Student: The target is the archaeal DNA-directed RNA polymerase subunit Rpo11: MKIEVIKSGKDFAEFRMEGDRHTFSNLLKQKLLENSDVEYVSYILDHPTDTGAKFVLKTSGKSPKKVLDDAAKEIEADLDDFDKKVKKALKG

The starting nanobody, numbered sequentially along its chain, is: QVQLQESGGGLVQAGSSLRLACAATGSSLRLNRMGWYRQAPGKQRGMVAIIKKDGETNYADSVKGRFTISRDNAKNTVYLQMNSLKPEDTATYYCHAKRSRLDGNIIIGESYWGQGTQVTVSS

Computed backbone of the complex, before any changes:
Amino acid sequence: MKIEVIKSGKDFAEFRMEGDRHTFSNLLKQKLLENSDVEYVSYILDHPTDTGAKFVLKTSGKSPKKVLDDAAKEIEADLDDFDKKVKKALKG
Amino acid sequence: QVQLQESGGGLVQAGSSLRLACAATGSSLRLNRMGWYRQAPGKQRGMVAIIKKDGETNYADSVKGRFTISRDNAKNTVYLQMNSLKPEDTATYYCHAKRSRLDGNIIIGESYWGQGTQVTVSS
């Protein structure tokens, strides 16, 4: 997975996630759509030509970097929670 | 465009109740998430309660058991029932909505904020 920054600023980022079609980019999409610090987000649905996911992100109150860092931390927490639930469900 | 109009704020004594309402108007009202945030002078704006289109809710710890968020999807209106009010609840309360829409093959998510309604709780 590679991140290509196309354009960035104080409260704005346009970037592409190369080599990630349906994994981390889908988790990130969900977190950004729910985040109140995200004033605007858009992303292109996956295309048959396998072009990576492209994001346009505008934030308020926090920088795009901070918002993305928060989203990554939330995804990590969800994965930790899933691990605990799997261990509980499959004990023995 | 989405416009949010808050109502129901006011000055009340501690222990009283208030009910806030936030009506959304505009075109293409696909509001997947609505909620209430509050900001006291000199403090950062913080989440109070959120409700998703499917009815899932989340509350700040400081209001759990006292506040209840509800939603009328047909009217695009969210309500905040505030019981057992405390002076610490004094703030400007802002309505927030997230809109999702599809424009061709592009998914777009947007935030909208109301102008705020004042809630003041006296001792």

Tutor: Every structure and outcome we discuss is computed rather than measured.

Student: What happens with I107V, I108L and E110V together in CDR3?

Tutor: That mutant scores below the parent. In the parent, binder Ile107 forms a backbone hydrogen bond with target Tyr43 and rests against Tyr43 and Leu45. Binder Ile108 lies against target Tyr40, while Glu110 only grazes Glu39 and Tyr40. The mutant has no reliable predicted pose, so its contacts cannot show which replacement is responsible.

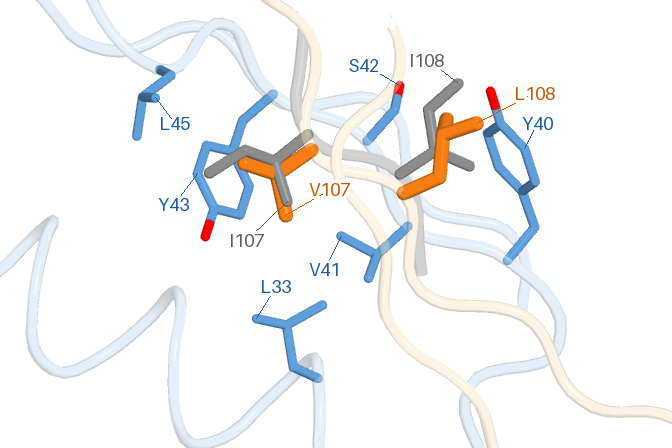
I107V and I108L near target Tyr40, Tyr43 and Leu45, with old side chains gray, new ones orange and target residues blue. Dashes in these pictures mark polar contacts in a single prediction; the description keeps to bonds found in a majority of the models.

Student: What about I106V with I108Y?

Tutor: The pair is predicted to be damaging, and its placement is uncertain. Binder Ile106 only brushes target Ser42, Tyr43 and Ile44, whereas Ile108 leans on Tyr40. A bulky ring may fit poorly there, but the two effects cannot be separated.

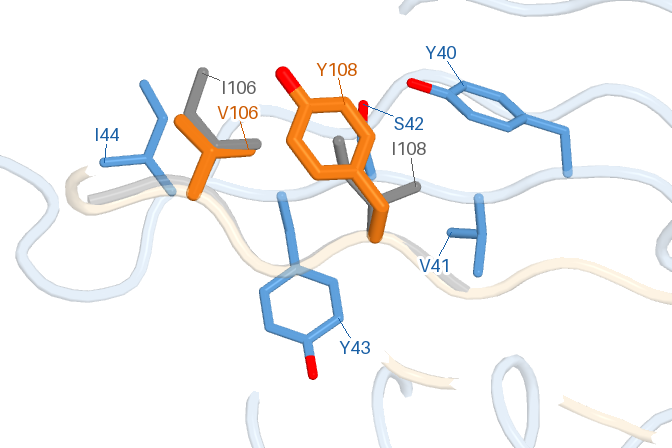
I108Y and I106V beside the target stretch from Tyr40 to Ile44.

Student: How does K98P fare?

Tutor: It is a large predicted loss, with no dependable pose. Binder Lys98, in CDR3, lies against target Leu33 and Glu34 at the end of a helix and hydrogen-bonds to the backbone of Asn35 and Val38. Proline lacks that reach, has no backbone NH and restricts the chain, so it may also distort CDR3.

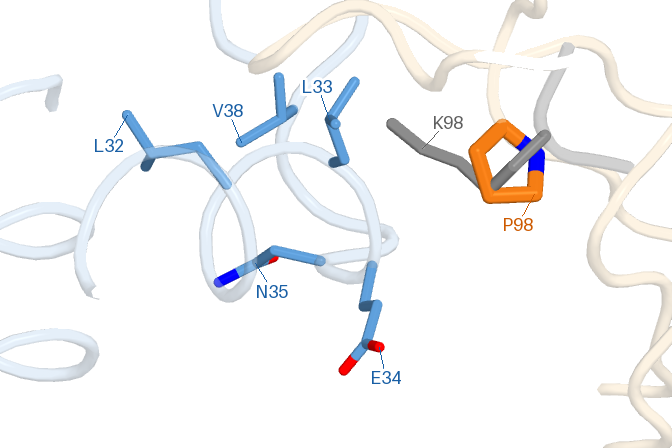
K98P laid onto the parent's pose, near target Leu33, Glu34, Asn35 and Val38.

Student: And K53S in CDR2?

Tutor: It is predicted to be neutral. Neither lysine nor serine holds a steady contact with the target, which probably explains the indifference. The parent keeps Lys53.

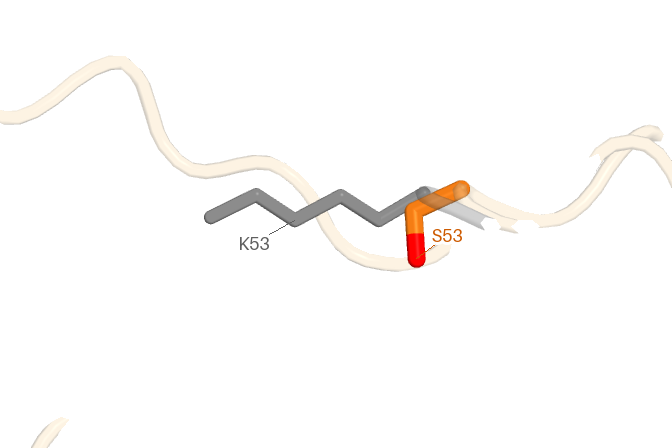
K53S, with no target residue close enough to draw.

Student: What do K98F and I107W do together?

Tutor: They are predicted to be tolerated, about level with the parent, and are not carried forward. Binder Phe98 still touches target Leu33 but gives up lysine's hydrogen bonds and the Glu34 contact. Binder Trp107 keeps the backbone bond to target Tyr43, while its packing moves from Tyr43 and Leu45 to Lys29 and Leu33 on the helix. Binder His96 also loses touch with target Ser36. New nonpolar contacts may roughly offset what is lost.

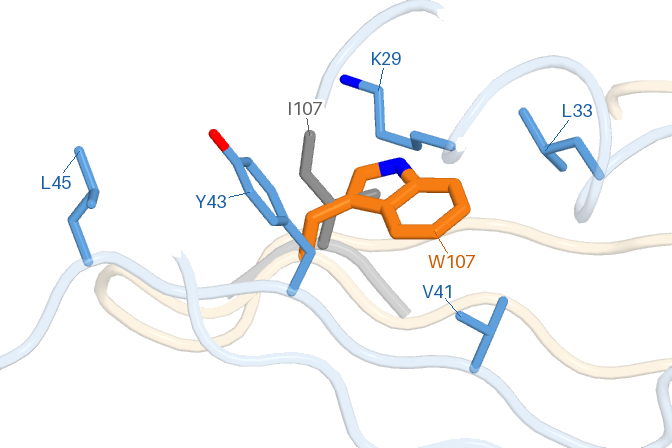
I107W among target Lys29, Leu33, Tyr43 and Leu45.

Student: How about S111V?

Tutor: This mutant scores far below the parent and cannot be placed with confidence. Binder Ser111, in CDR3, hydrogen-bonds to the backbone of target Val38, pairs backbone to backbone with Glu39 and nestles against that residue. Valine has no hydroxyl and adds a branch, so I infer that this spot favors a small polar side chain.

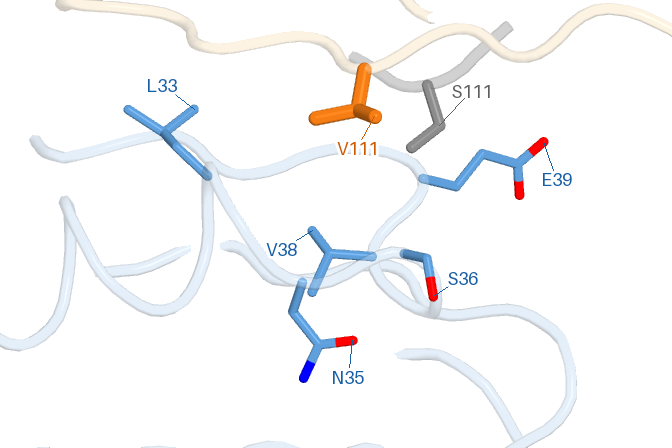
S111V near target Ser36, Val38 and Glu39.

Student: What comes of K98L, N105M and I107F?

Tutor: The combination is inferior by the score, with no trustworthy pose. Leucine cannot supply the side-chain hydrogen bonds of binder Lys98, though phenylalanine could not either. Binder Asn105 and Ile107 pair with target Leu45 and Tyr43 through backbone atoms, which the new residues also have. The parent's contacts do not single out a cause.

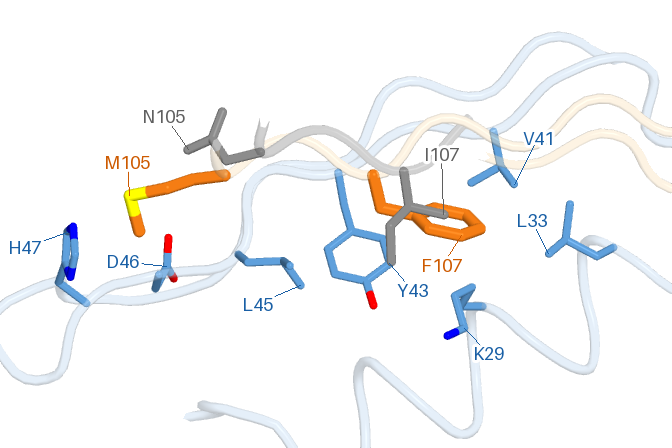
I107F and N105M near target Lys29, Leu33, Tyr43 and Leu45.

Student: And R33S, K53S and L102D?

Tutor: They are predicted to be deleterious, and the pose is unresolved. Binder Arg33, in CDR1, lies against target Glu34 and hydrogen-bonds to its backbone, probably beyond serine's reach. Binder Leu102, in CDR3, meets target Leu45, a nonpolar partner ill suited to aspartate. Either could matter more than K53S, which is neutral alone.

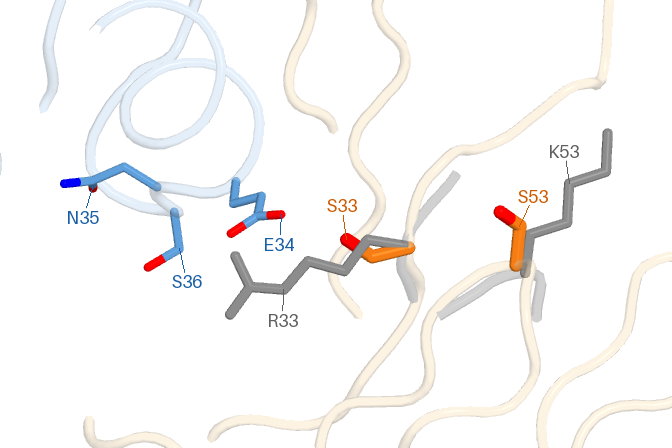
R33S and K53S laid onto the parent's pose, with target Glu34, Asn35 and Ser36.

Student: What does I107L do by itself?

Tutor: It is predicted to be advantageous, and this mutant becomes the parent. Binder Leu107 retains the backbone bond to target Tyr43, but now packs against Lys29 instead of Tyr43 and Leu45. Leucine branches farther from the backbone than isoleucine, which may let it settle against the hydrocarbon part of that lysine while preserving the strand pairing.

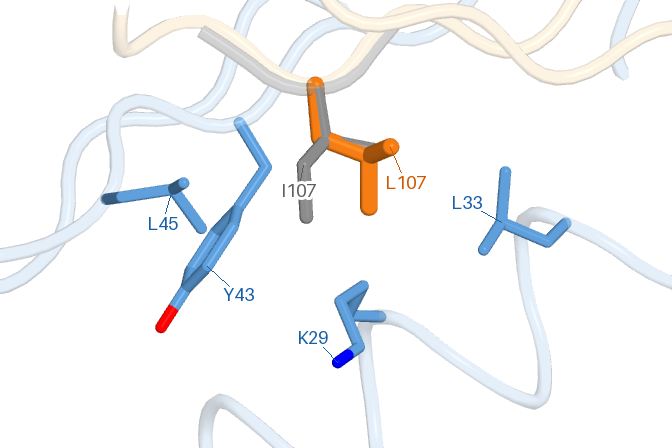
I107L with target Lys29, Leu33, Tyr43 and Leu45.

Student: On that parent, what about K53S, D54S and E110R?

Tutor: The result is a predicted loss. Binder positions 53 and 54, in CDR2, have no lasting target contact before or after. Binder Arg110 lies against target Tyr40, which glutamate only skimmed, but binder Ser111 stops packing against target Glu39. That trade may be unfavorable, although no replacement is isolated here.

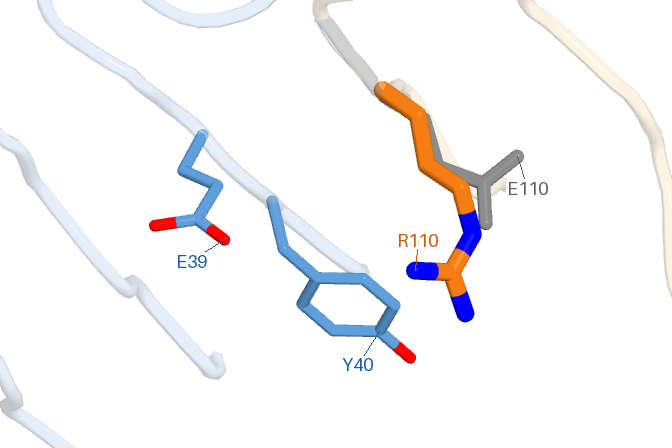
E110R beside target Glu39 and Tyr40.

Student: How do K52S, L102S and N105Q turn out?

Tutor: They score far below the parent, without a credible pose. Binder Lys52 forms a salt bridge with target Glu34 in the starting design, but has no steady contact in this parent. Binder Leu102 now just grazes target Leu45, and Asn105 binds Leu45 through its backbone. These contacts do not explain so large a drop.

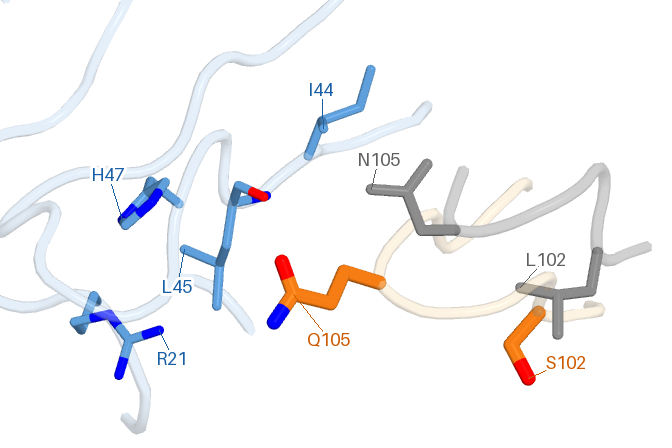
N105Q and L102S near target Arg21, Ile44, Leu45 and His47.

Student: What about R33Y, I108L and S111D?

Tutor: That set is predicted to be severely damaging, and no pose is convincing. It alters the binder residues that bond to the backbone of target Glu34, lean on Tyr40 and bond to the backbone of Val38. Aspartate at 111 is a plausible contributor, since it would bring negative charge close to backbone oxygens and to target Glu39.

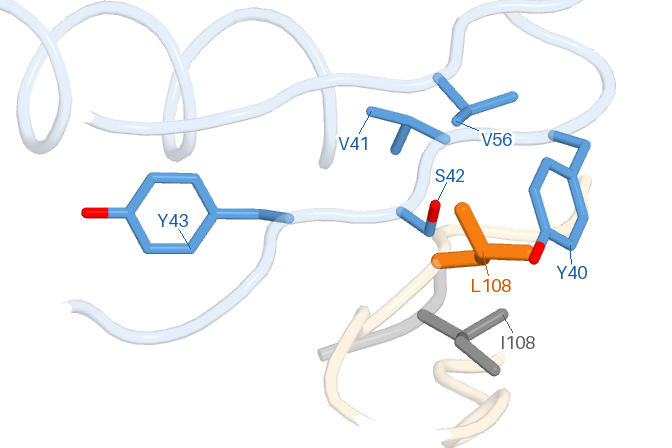
I108L laid onto the parent's pose, near target Tyr40, Val41 and Ser42.

Student: And R33Y with G109T and S111L?

Tutor: This is a large predicted loss, with the placement again in doubt. Binder Gly109 pairs with the backbone of target Val41, where an added side chain might crowd the strand. The hydrogen-bonding side chains of binder Arg33 and Ser111 are replaced too, so the blame cannot be assigned.

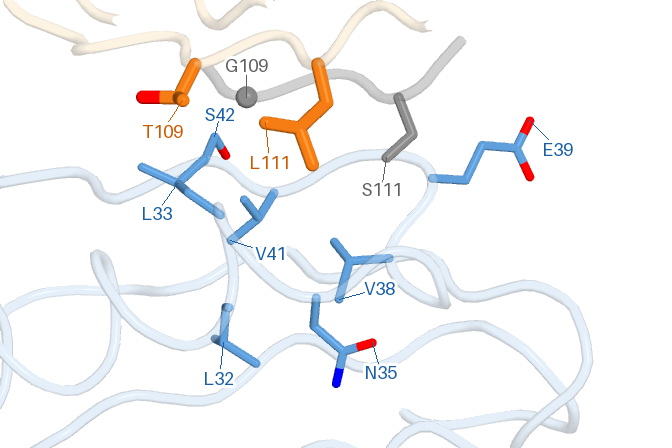
S111L and G109T near target Leu33, Val38, Glu39 and Val41.

Student: What does E110R do alone?

Tutor: It scores below the parent. Binder Glu110 scarcely reaches target Glu39 and Tyr40, whereas Arg110 rests against Tyr40. Arginine often sits well on an aromatic ring, so the contacts do not explain the decline. An added contact need not improve a design.

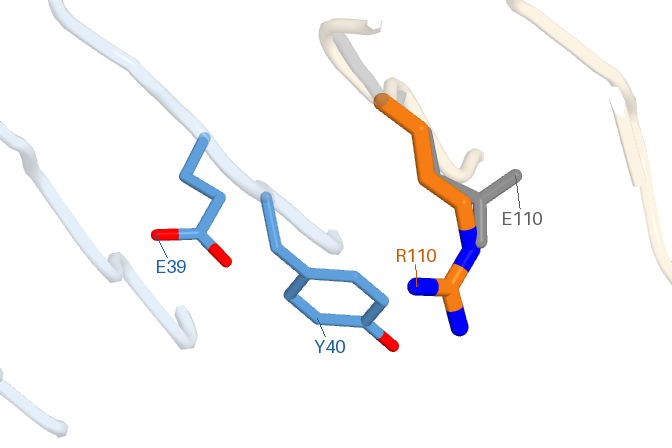
E110R with target Glu39 and Tyr40.

Student: How about K98M, N105D and S111E?

Tutor: The mutant is markedly inferior by the score and lacks a reliable pose. Methionine cannot make the hydrogen bonds from binder Lys98 to the backbone of target Leu33, Asn35 and Val38. Binder Asp105 adds charge where the backbone pairs with target Leu45, and Glu111 puts a long acidic chain in serine's place. The drop matches the other Ser111 replacements, so it says little about methionine.

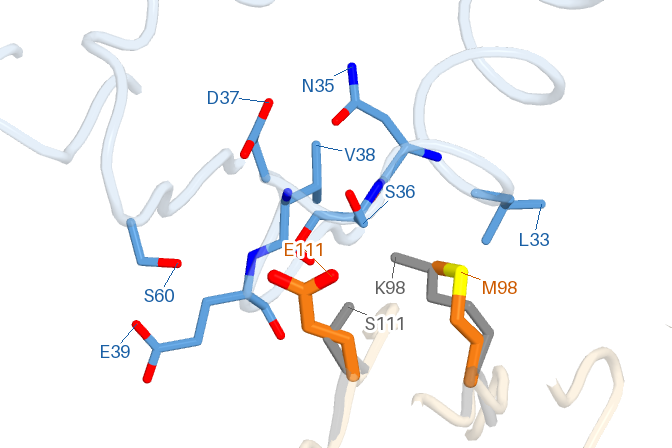
K98M and S111E laid onto the parent's pose, near target Leu33, Asn35, Val38 and Glu39.

Student: What happens with K52D and S111A?

Tutor: They are predicted to be strongly deleterious, with no settled pose. Alanine is small, but lacks the hydroxyl that presumably links binder Ser111 to target Val38, hinting that smallness is not enough. However, binder Asp52 might also repel target Glu34, even though Lys52 makes no steady contact in this parent.

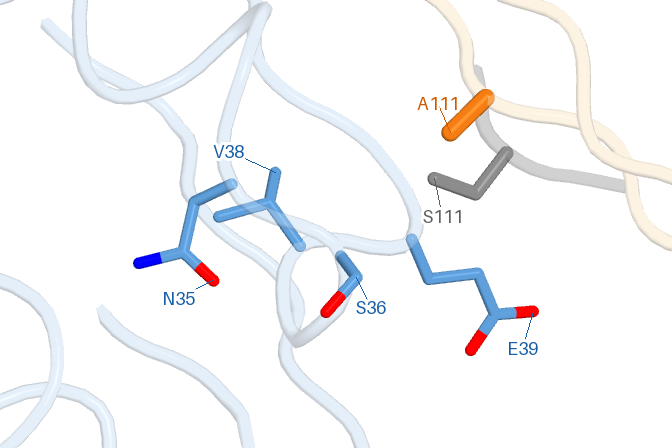
S111A near target Asn35, Ser36, Val38 and Glu39.

Student: And K98M, I106T and E110R?

Tutor: This mutant is superior by the score and becomes the parent. Binder Met98 trades lysine's hydrogen bonds and Glu34 contact for nonpolar packing on target Leu33 and Val38. Binder Thr106, like isoleucine, only brushes target Ser42, Tyr43 and Ile44, and Arg110 lies against Tyr40. Since E110R alone is a predicted loss, the benefit presumably comes from the other replacements or from the combination.

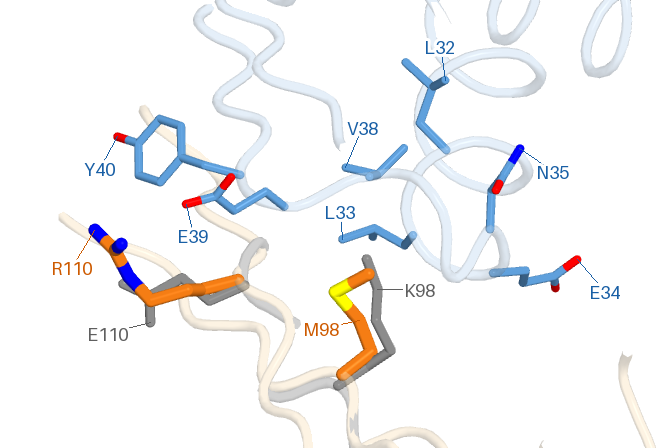
K98M and E110R near target Leu33, Val38, Glu39 and Tyr40.

Student: What about K53S with R101W in CDR3?

Tutor: The pair is predicted to be beneficial, and both are kept. Neither binder position steadily touches the target before or after. Elsewhere, binder Thr106 comes to rest on target Ser42, while Met98 loses its contact with Val38. An indirect effect on loop shape is possible, but direct contacts do not explain the gain. K53S is neutral on the starting design, yet R101W is never tried alone.

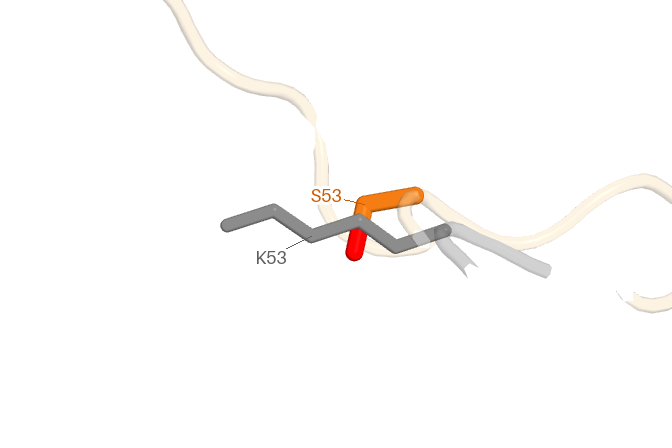
K53S, with no target residue near enough to be shown.

Student: Which design is best overall?

Tutor: That last mutant, carrying K53S, K98M, R101W, I106T, I107L and E110R. It scores far above the starting design, and its interface is predicted with confidence. Its sequence is: QVQLQESGGGLVQAGSSLRLACAATGSSLRLNRMGWYRQAPGKQRGMVAIIKSDGETNYADSVKGRFTISRDNAKNTVYLQMNSLKPEDTATYYCHAMRSWLDGNTLIGRSYWGQGTQVTVSS

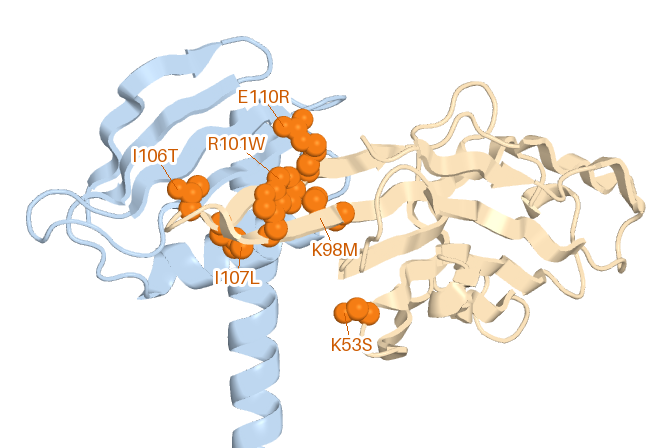
The final complex, target pale blue and binder pale orange, with side chains that differ from the start as orange spheres.

Student: So what does this target want from a binder?

Tutor: The predictions favor a CDR3 that runs along the target's strand, with the backbone of binder Asn105, Leu107, Gly109 and Ser111 paired to target Leu45, Tyr43, Val41 and Glu39, respectively. Position 111 appears to need serine's small hydroxyl side chain: every mutant replacing it is a large predicted loss, although only valine is tried alone.

Around that pairing, they favor leucine at binder position 107, against target Lys29 and Leu45, and accommodate flexible, nonpolar methionine at 98, against Leu33. The best design keeps binder Leu102 on target Leu45 and Ile108 on Tyr40. Binder Arg33 and Lys52 supply a hydrogen bond and a salt bridge to target Glu34, while His96 and framework Tyr37 and Trp113 rest against Ser36. Support for these retained residues is weaker, since none is changed in isolation.

The predictions argue against proline at binder position 98, against replacing Ser111 and, less firmly, against disturbing Arg33, Lys52, Ile108 or Gly109. Arginine at 110 is favored only as part of a combination, so its contact with target Tyr40 is not reason enough to add it.